Biochemist: The target is FliT, a flagellar protein from Pseudomonadota, and the binder is an 85-residue miniprotein.

Target sequence: MSESSLLAELTLLETQLRDLSSAQSFEGLLSLLNAKHDFIHDLDVSIMNDDEKQAFISFSQTHYDVMLSIKAIREETLEELKGRSSAKKKVRQYKGVQNSAG

Starting binder: MDEFVKIFEELIAELQELISIKKEMKKDKEEIEEAAEGGPEDEEYYRKRNERLEQIIELIIAHLKYLMGLLKKLLEKFEKRKKRR

Computed backbone of the complex, before any changes:
Amino acid sequence: MSESSLLAELTLLETQLRDLSSAQSFEGLLSLLNAKHDFIHDLDVSIMNDDEKQAFISFSQTHYDVMLSIKAIREETLEELKGRSSAKKKVRQYKGVQNSAG
Amino acid sequence: MDEFVKIFEELIAELQELISIKKEMKKDKEEIEEAAEGGPEDEEYYRKRNERLEQIIELIIAHLKYLMGLLKKLLEKFEKRKKRR
């Protein structure tokens, strides 16, 4: 009858991070990250069983992967802003989204 | 199983990148403020978009610092039990 709610919470949060990042739902990401601040800072690996440790590892990797994805999007946003600052009009017209069909 | 240890070692090595990202964001914010104000409306759109992305990255970095500390503790326990003999 006992079940691990920690395993379920780690798995769910990892899925939410991936889904929100893939959808580029930045308001959803902000809301999720703020809502889970206390949960993350209460984690204690010394009490985790093996399944929970693996979910924790996967969850941590997903945080990093999402950070890299968001960083790339921010770099694109900065290029748009810096284009004005260089005092030069676009020499070529680019589409707003990169060529990646992804 | 040991594949996850390699992934964690890569994540821990990326801590310096997290610090660098924060420094980049602060520097970029200053450059944006020096850029012309009163530009087109799409400039304000990208500025606000950048602010949201910065907030997301800062929150993730705060989480990662704590998570990586836990990961180091986990790795140290495994290494102690296997090797200190």
């Amino acid at each position: 009858m006992s079940e691990s709610s920690l395993l379920a919470e780690l798995t769910l949060l990892e899925t939410q991070l991936r889904d929100l990042s893939s959808a580029q739902s930045f308001e959803g990401l902000l809301s999720l990250l703020n809502a889970k601040h206390d949960f993350i800072h209460d984690l204690d690996v010394s009490i985790m069983n093996d399944d929970e440790k693996q979910a924790f590892i996967s969850f941590s990797q997903t945080h990093y992967d999402v950070m890299l994805s968001i960083k790339a999007i921010r770099e694109e946003t900065l290029e748009e802003l810096k284009g004005r600052s260089s005092a030069k009009k676009k020499v070529r017209q680019y589409k707003g989204v990169q060529n990646s069909a992804g | 199983m040991d594949e996850f240890v390699k992934i964690f070692e890569e994540l821990i090595a990326e801590l310096q990148e997290l610090i660098s990202i924060k420094k980049e964001m602060k520097k970029d914010k200053e450059e944006i403020e020096e850029a012309a104000e009163g530009g087109p409306e799409d400039e304000e759109y990208y500025r606000k978009r950048n602010e949201r992305l910065e907030q997301i990255i800062e929150l993730i970095i705060a989480h990662l610092k704590y998570l990586m500390g836990l990961l180091k503790k986990l790795l140290e326990k495994f290494e102690k039990r296997k090797k200190r003999r």

What does the site look like?

Structural biologist: It is a long, mostly helical surface, with hydrophobic patches bordered by polar and charged residues, and the binder lays two helices along it. Nothing here has been made or tested; structures and outcomes alike are computed.

Biochemist: The starting binder is our reference until a design beats it. Is binding preserved, improved, or reduced following L11V and R52K?

Structural biologist: Preserved, by prediction, so neither is kept. Like the arginine, binder Lys52 forms a salt bridge with target Glu27 and touches Leu30, and it also meets Phe26. Either positive side chain seems to serve. Binder Val11 loses the leucine's contact with target Tyr64 and only grazes Gln61.

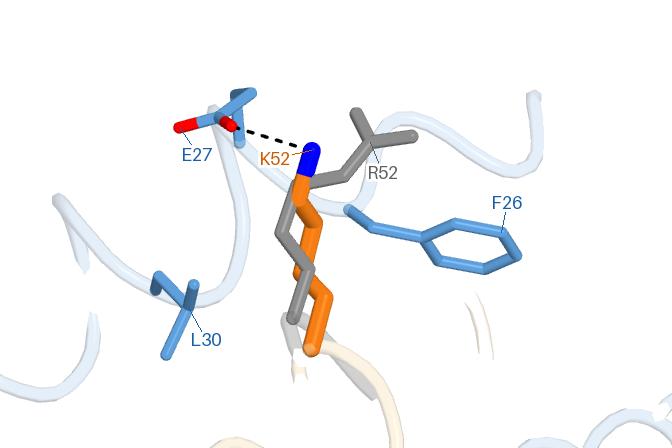
R52K beside target Phe26, Glu27 and Leu30, with the old side chain gray, the new one orange and target residues blue. Only one of the repeated predictions is pictured each time, with dashes for its possible hydrogen bonds; only those that persist from model to model count as bonds in the text.

Biochemist: Suppose someone swaps in L18F. Would that be an upgrade for binding?

Structural biologist: No, more of a wash in the model. Leucine and phenylalanine both rest against target Met67, so the larger ring finds no new partner.

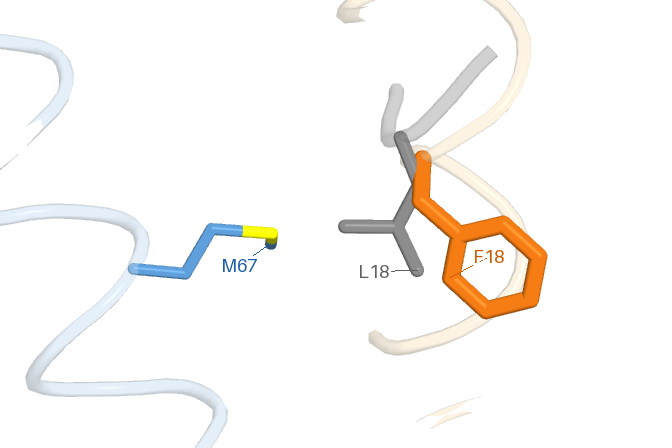
L18F beside target Met67.

Biochemist: Is F78Y a gain-of-affinity substitution?

Structural biologist: No, predicted affinity is essentially unchanged. Neither ring makes lasting contact with FliT, which probably explains why the added hydroxyl matters little.

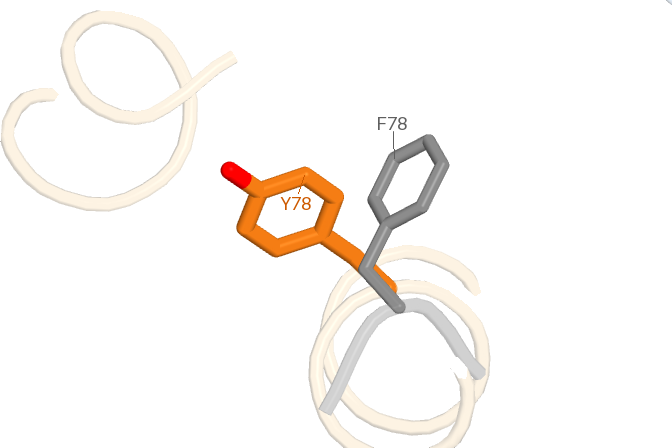
F78Y, with no target residue near enough to draw.

Biochemist: Is binding preserved, improved, or reduced following Y66Q?

Structural biologist: Preserved, as modelled. Glutamine still lies against target Ile40 and His41 but gives up the tyrosine's hydrogen bonds to the backbone of His41 and Leu43. Those bonds appear dispensable, though with no gain the reference keeps tyrosine.

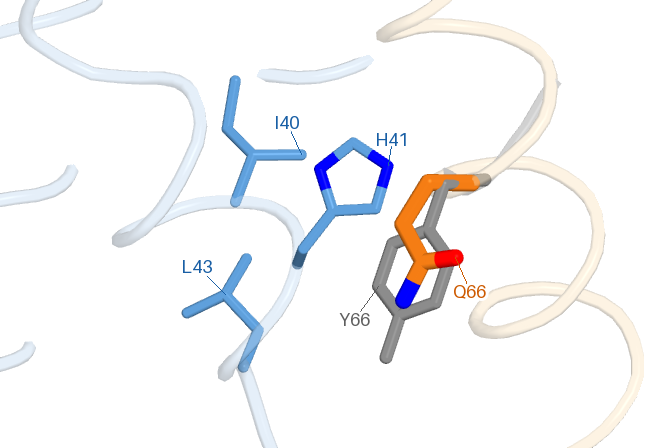
Y66Q with target Ile40, His41 and Leu43.

Biochemist: Suppose I60S goes in. Would that be an upgrade?

Structural biologist: Yes, a predicted upgrade, and it becomes the reference. Isoleucine touches target Leu33, His63, Val66 and Met67, whereas serine keeps only Met67, so the local contacts don't explain the gain. Elsewhere, binder Glu24 gains a salt bridge to target Lys71, and binder Gln55 and Ile57 reach target Leu30 and Met67, respectively. Perhaps a smaller side chain lets the helices settle better.

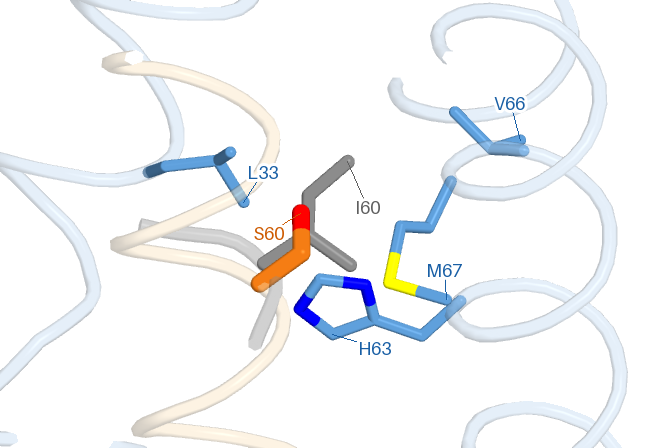
I60S among target Leu33, His63, Val66 and Met67.

Biochemist: Do E14A, N50T and L67I together bring a gain of affinity?

Structural biologist: Yes, predicted affinity improves, and all three enter the reference. Binder Ala14 loses a hydrogen bond to target Tyr64 but nestles against both that ring and Met67. Binder Thr50 drops the hydrogen bond to target Arg74. Binder Ile67 stays in the largely hydrophobic patch of target Ile40, Phe56, Phe59 and Ser60, and adds target His63. Meanwhile, binder Glu17 takes over the salt bridge to target Lys71. Better packing may outweigh the lost bonds, but no single substitution can take the credit.

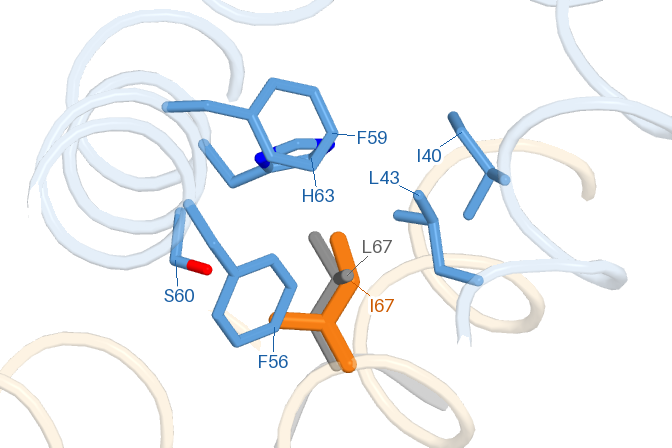
L67I with target Ile40, Phe56, Phe59, Ser60 and His63.

Biochemist: Is binding preserved, improved, or reduced following E17D, S60R and R81N?

Structural biologist: Greatly reduced, by prediction. No reliable bound arrangement emerges, so the new contacts are unknown. Arginine may be too bulky and charged for the space around binder Ser60, near target Leu33, Val66 and Ile70. The shorter binder Asp17 might also miss target Lys71. Removing binder Arg81 from beside the like-charged target Lys53 does not rescue the design.

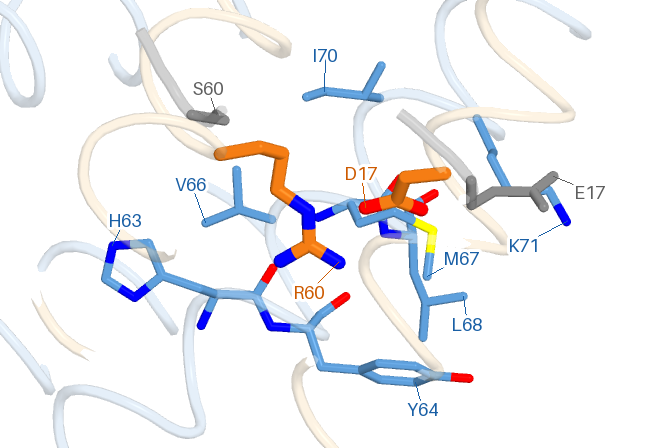
E17D and S60R laid onto the earlier design's pose, with target residues including Val66, Met67, Ile70 and Lys71.

Biochemist: Suppose someone swaps in A14L, I56A and L70A. An upgrade?

Structural biologist: No, a large predicted downgrade. Binder Ala56 keeps target Ile70 but loses Phe26 and Leu30, and binder Ala70 loses target Leu43. Binder Leu14 has the same partners as the alanine. Stripping hydrophobic bulk from the second helix is a likely cause, though the effects aren't separated.

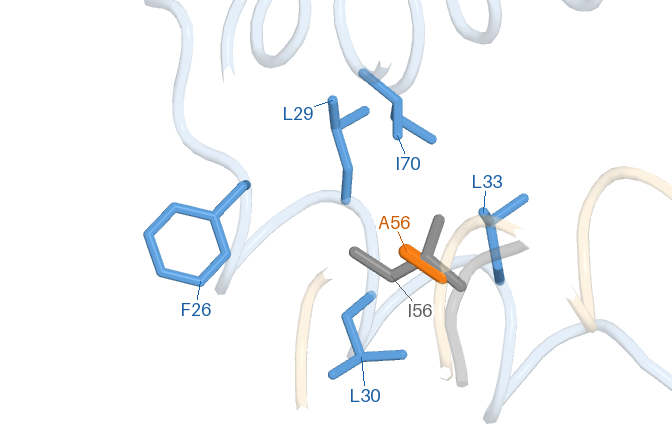
I56A among target Phe26, Leu29, Leu30, Leu33 and Ile70.

Biochemist: Is V5K with R52T and H63P a gain-of-affinity combination?

Structural biologist: No, it reduces computed affinity. Binder Thr52 loses the salt bridge to target Glu27 and the contact with Leu30. Binder Pro63 loses target Leu33 and the hydrogen bond to His37, and proline, lacking a backbone amide hydrogen, tends to disturb helices. Either could hurt. Binder position 5 stays clear of FliT.

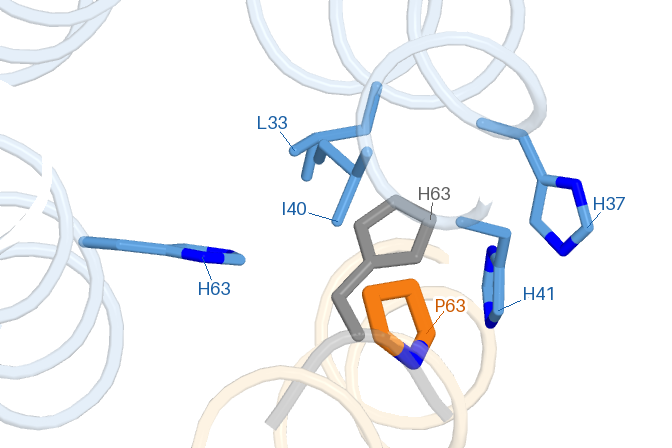
H63P with target Leu33, His37, Ile40 and His41.

Biochemist: Is binding preserved, improved, or reduced when H63P comes with R49Q?

Structural biologist: Reduced, in the prediction. Binder Gln49 only brushes target Phe26 and Thr77, without the arginine's hydrogen bond to Thr77. Proline again gives up target Leu33 and His37, and its presence in both designs makes it the main suspect.

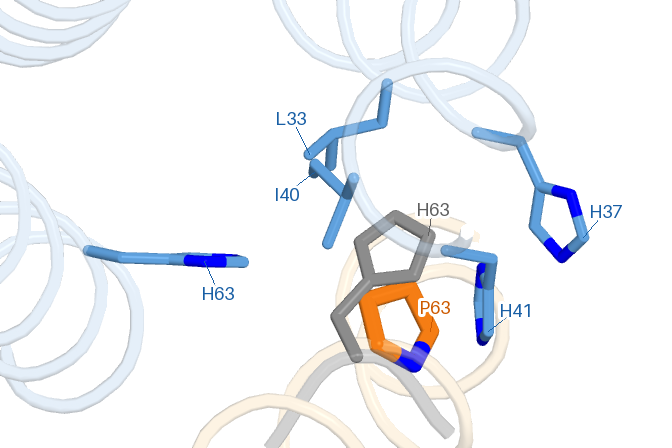
H63P near target Leu33, His37, Ile40 and His41.

Biochemist: Suppose the substitutions are I7F, R49E and I57V. Would that be an upgrade?

Structural biologist: No, a steep downgrade in modelled binding. Binder Phe7 trades target Ile57 for Ser60 and Tyr64 while keeping Gln61. Binder Glu49, reversed in charge, leaves target Phe26 and Thr77, and the shorter binder Val57 scarcely reaches target Ile70. Binder Ala14 and Glu17 also slip off target Met67, so the damage may be spread across both helices.

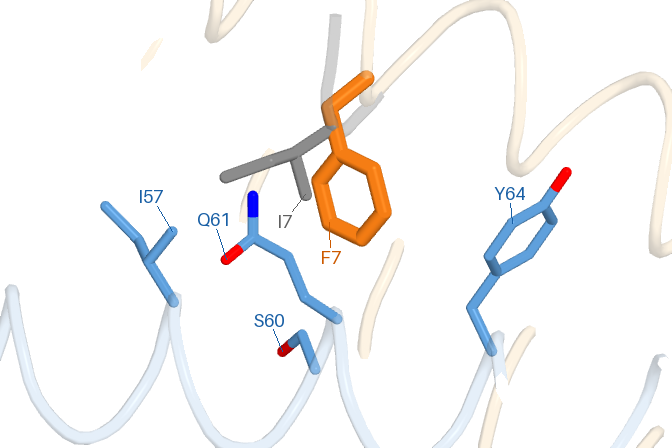
I7F with target Ile57, Ser60, Gln61 and Tyr64.

Biochemist: Are E10Q and E17Q a gain-of-affinity pair?

Structural biologist: No, expected affinity is about the same. Binder Gln10 sits more firmly against target Tyr64. Binder Gln17 keeps target Met67 and replaces the salt bridge to Lys71 with a hydrogen bond, suggesting that a neutral polar partner can serve there.

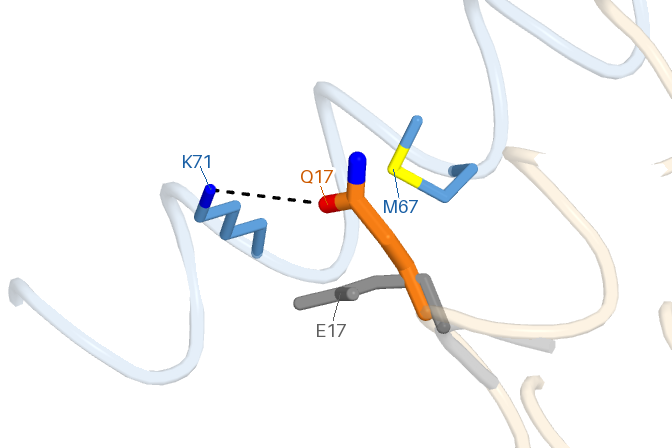
E17Q beside target Met67 and Lys71.

Biochemist: And following E10Q alone, is binding preserved, improved, or reduced?

Structural biologist: Preserved, as computed, so the reference stands. Glutamate and glutamine both merely skim target Gln61 and Tyr64, which fits the lack of an effect.

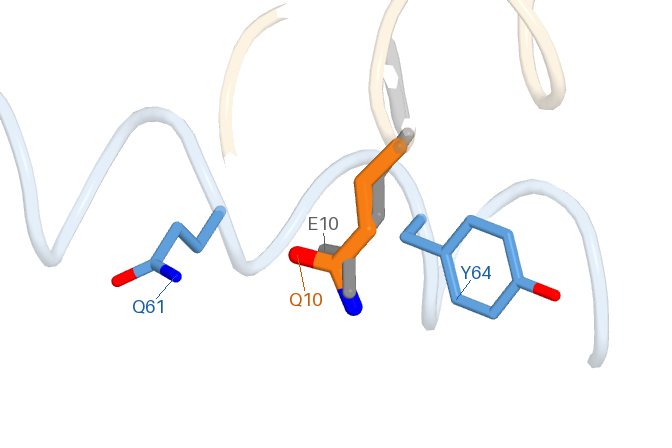
E10Q beside target Gln61 and Tyr64.

Biochemist: Suppose someone swaps in I7R, A36V and L64S. Is that an upgrade?

Structural biologist: No, a predicted downgrade. Binder Arg7 loses target Gln61 and hardly meets target Ile57, while binder Ser64 retains little of the leucine's contact with target His63. Val36, in the binder's loop, picks up target Leu81, apparently too little to offset the lost packing.

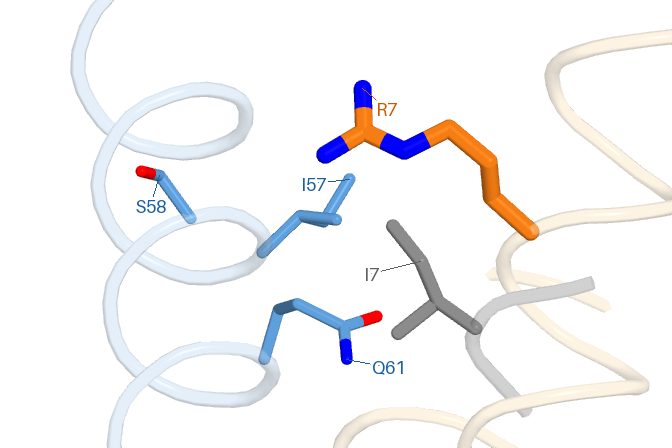
I7R with target Ile57, Ser58 and Gln61.

Biochemist: Do E17L and L59F give a gain of affinity?

Structural biologist: No, they sharply reduce predicted affinity. Binder Leu17 still touches target Lys71 but cannot pair with its charge, and it loses Met67. Binder Phe59 adds target Leu30 to Leu33 and Asn34, yet binder Ala14 and Leu18 come away from target Met67 and Ile70. The ring may shift the fit, the missing polar partner may matter, or both.

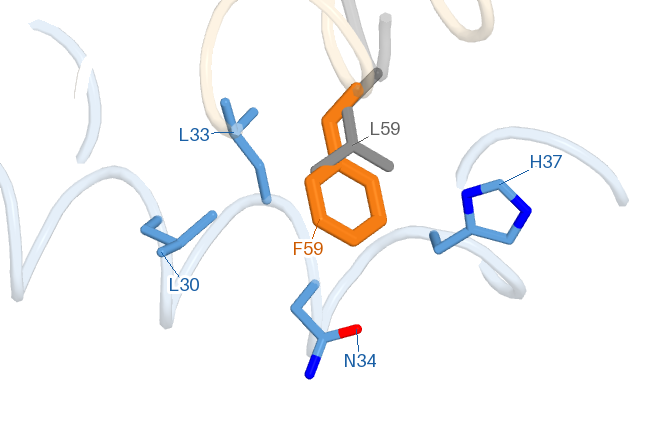
L59F among target Leu30, Leu33, Asn34 and His37.

Biochemist: Is binding preserved, improved, or reduced following L11Y and L70F?

Structural biologist: Much reduced, in the model. Both rings keep the leucines' partners: target Ser60 for binder Tyr11, and target Leu43, Val45 and Phe56 for binder Phe70. However, the binder's first helix loses contacts with target Met67 and Ile70. The extra bulk plausibly props the surfaces apart.

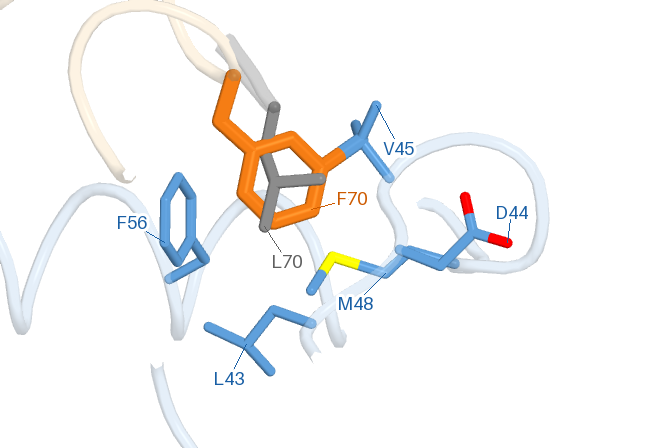
L70F with target Leu43, Val45, Met48 and Phe56.

Biochemist: Suppose R52H, I56E and L70V go in together. Would that be an upgrade?

Structural biologist: No, a severe predicted downgrade. The binder sits differently, and none of the new residues holds a contact with FliT. Binder Glu56 would put a charge against target Phe26, Leu30 and Ile70 in the old arrangement, which is probably costly. Losing the arginine's salt bridge and shortening binder Leu70 may contribute too.

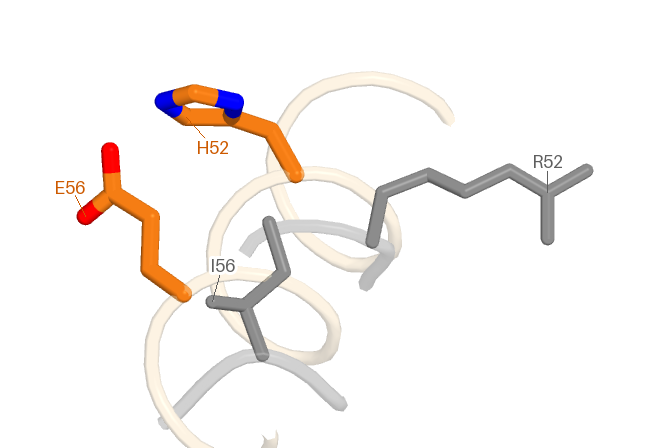
I56E and R52H, with the old binder laid onto the new pose and no target residue near enough to draw.

Biochemist: Is E10Q with R49Q a gain-of-affinity pair?

Structural biologist: Yes, predicted affinity improves, and this becomes the reference. Binder Gln10 now hydrogen-bonds to target Gln61, and binder Gln49 moves from target Phe26 and Thr77 to Leu81. Binder Tyr45 gains a hydrogen bond to target Glu80, and binder Glu31 a salt bridge to target Lys82. Since E10Q alone is neutral, R49Q makes the difference here, though it may need its partner. That also strengthens the case against proline in the earlier pairing of R49Q with H63P.

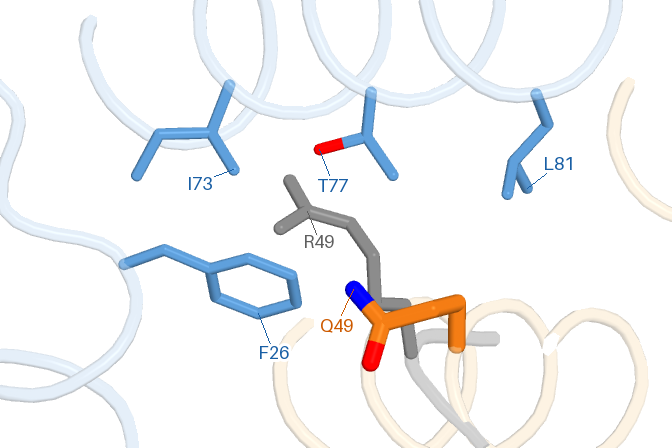
R49Q with target Phe26, Ile73, Thr77 and Leu81.

Biochemist: Which design is best overall?

Structural biologist: That one, carrying E10Q, E14A, R49Q, N50T, I60S and L67I. It is predicted to bind far better than the starting binder, with a confidently modelled interface.

Final binder: MDEFVKIFEQLIAALQELISIKKEMKKDKEEIEEAAEGGPEDEEYYRKQTERLEQIIELSIAHLKYIMGLLKKLLEKFEKRKKRR

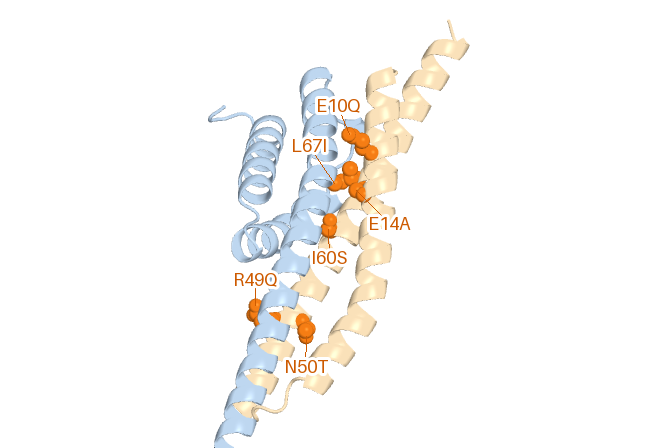
The final complex, with the target pale blue, the binder pale orange and side chains that differ from the start as orange spheres.

Biochemist: So what does FliT want from a binder?

Structural biologist: The predictions favor medium-sized aliphatic side chains along the binder's second helix. Binder Leu53 and Ile56 cover the region around target Phe26, binder Leu59 meets target Leu33, and binder Ile67, Leu70, Leu71 and Leu74 gather around target Phe56. Between these groups, binder position 60 does better as a small serine than as isoleucine, and binder His63 supplies a hydrogen bond to target His37. On the first helix, binder Ala14, Glu17 and Leu18 surround target Met67, and losing contact there is a recurring feature of the poorer designs.

Around that core, the favored design is polar: glutamines at binder positions 10 and 49 together, a partner for target Lys71 at 17, and a positive side chain at 52 facing target Glu27. Binder Asp28, Glu31 and Asp42 also pair with basic target residues, though no design varies them.

The predictions argue against proline at binder position 63, charge at 56 or 60, trimming 56, 64 or 70, and aromatic bulk at 7, 11, 59 or 70. Those warnings all come from combined substitutions, so each is an inference. Overall, the predictions favor side chains sized to let both helices lie against FliT at once.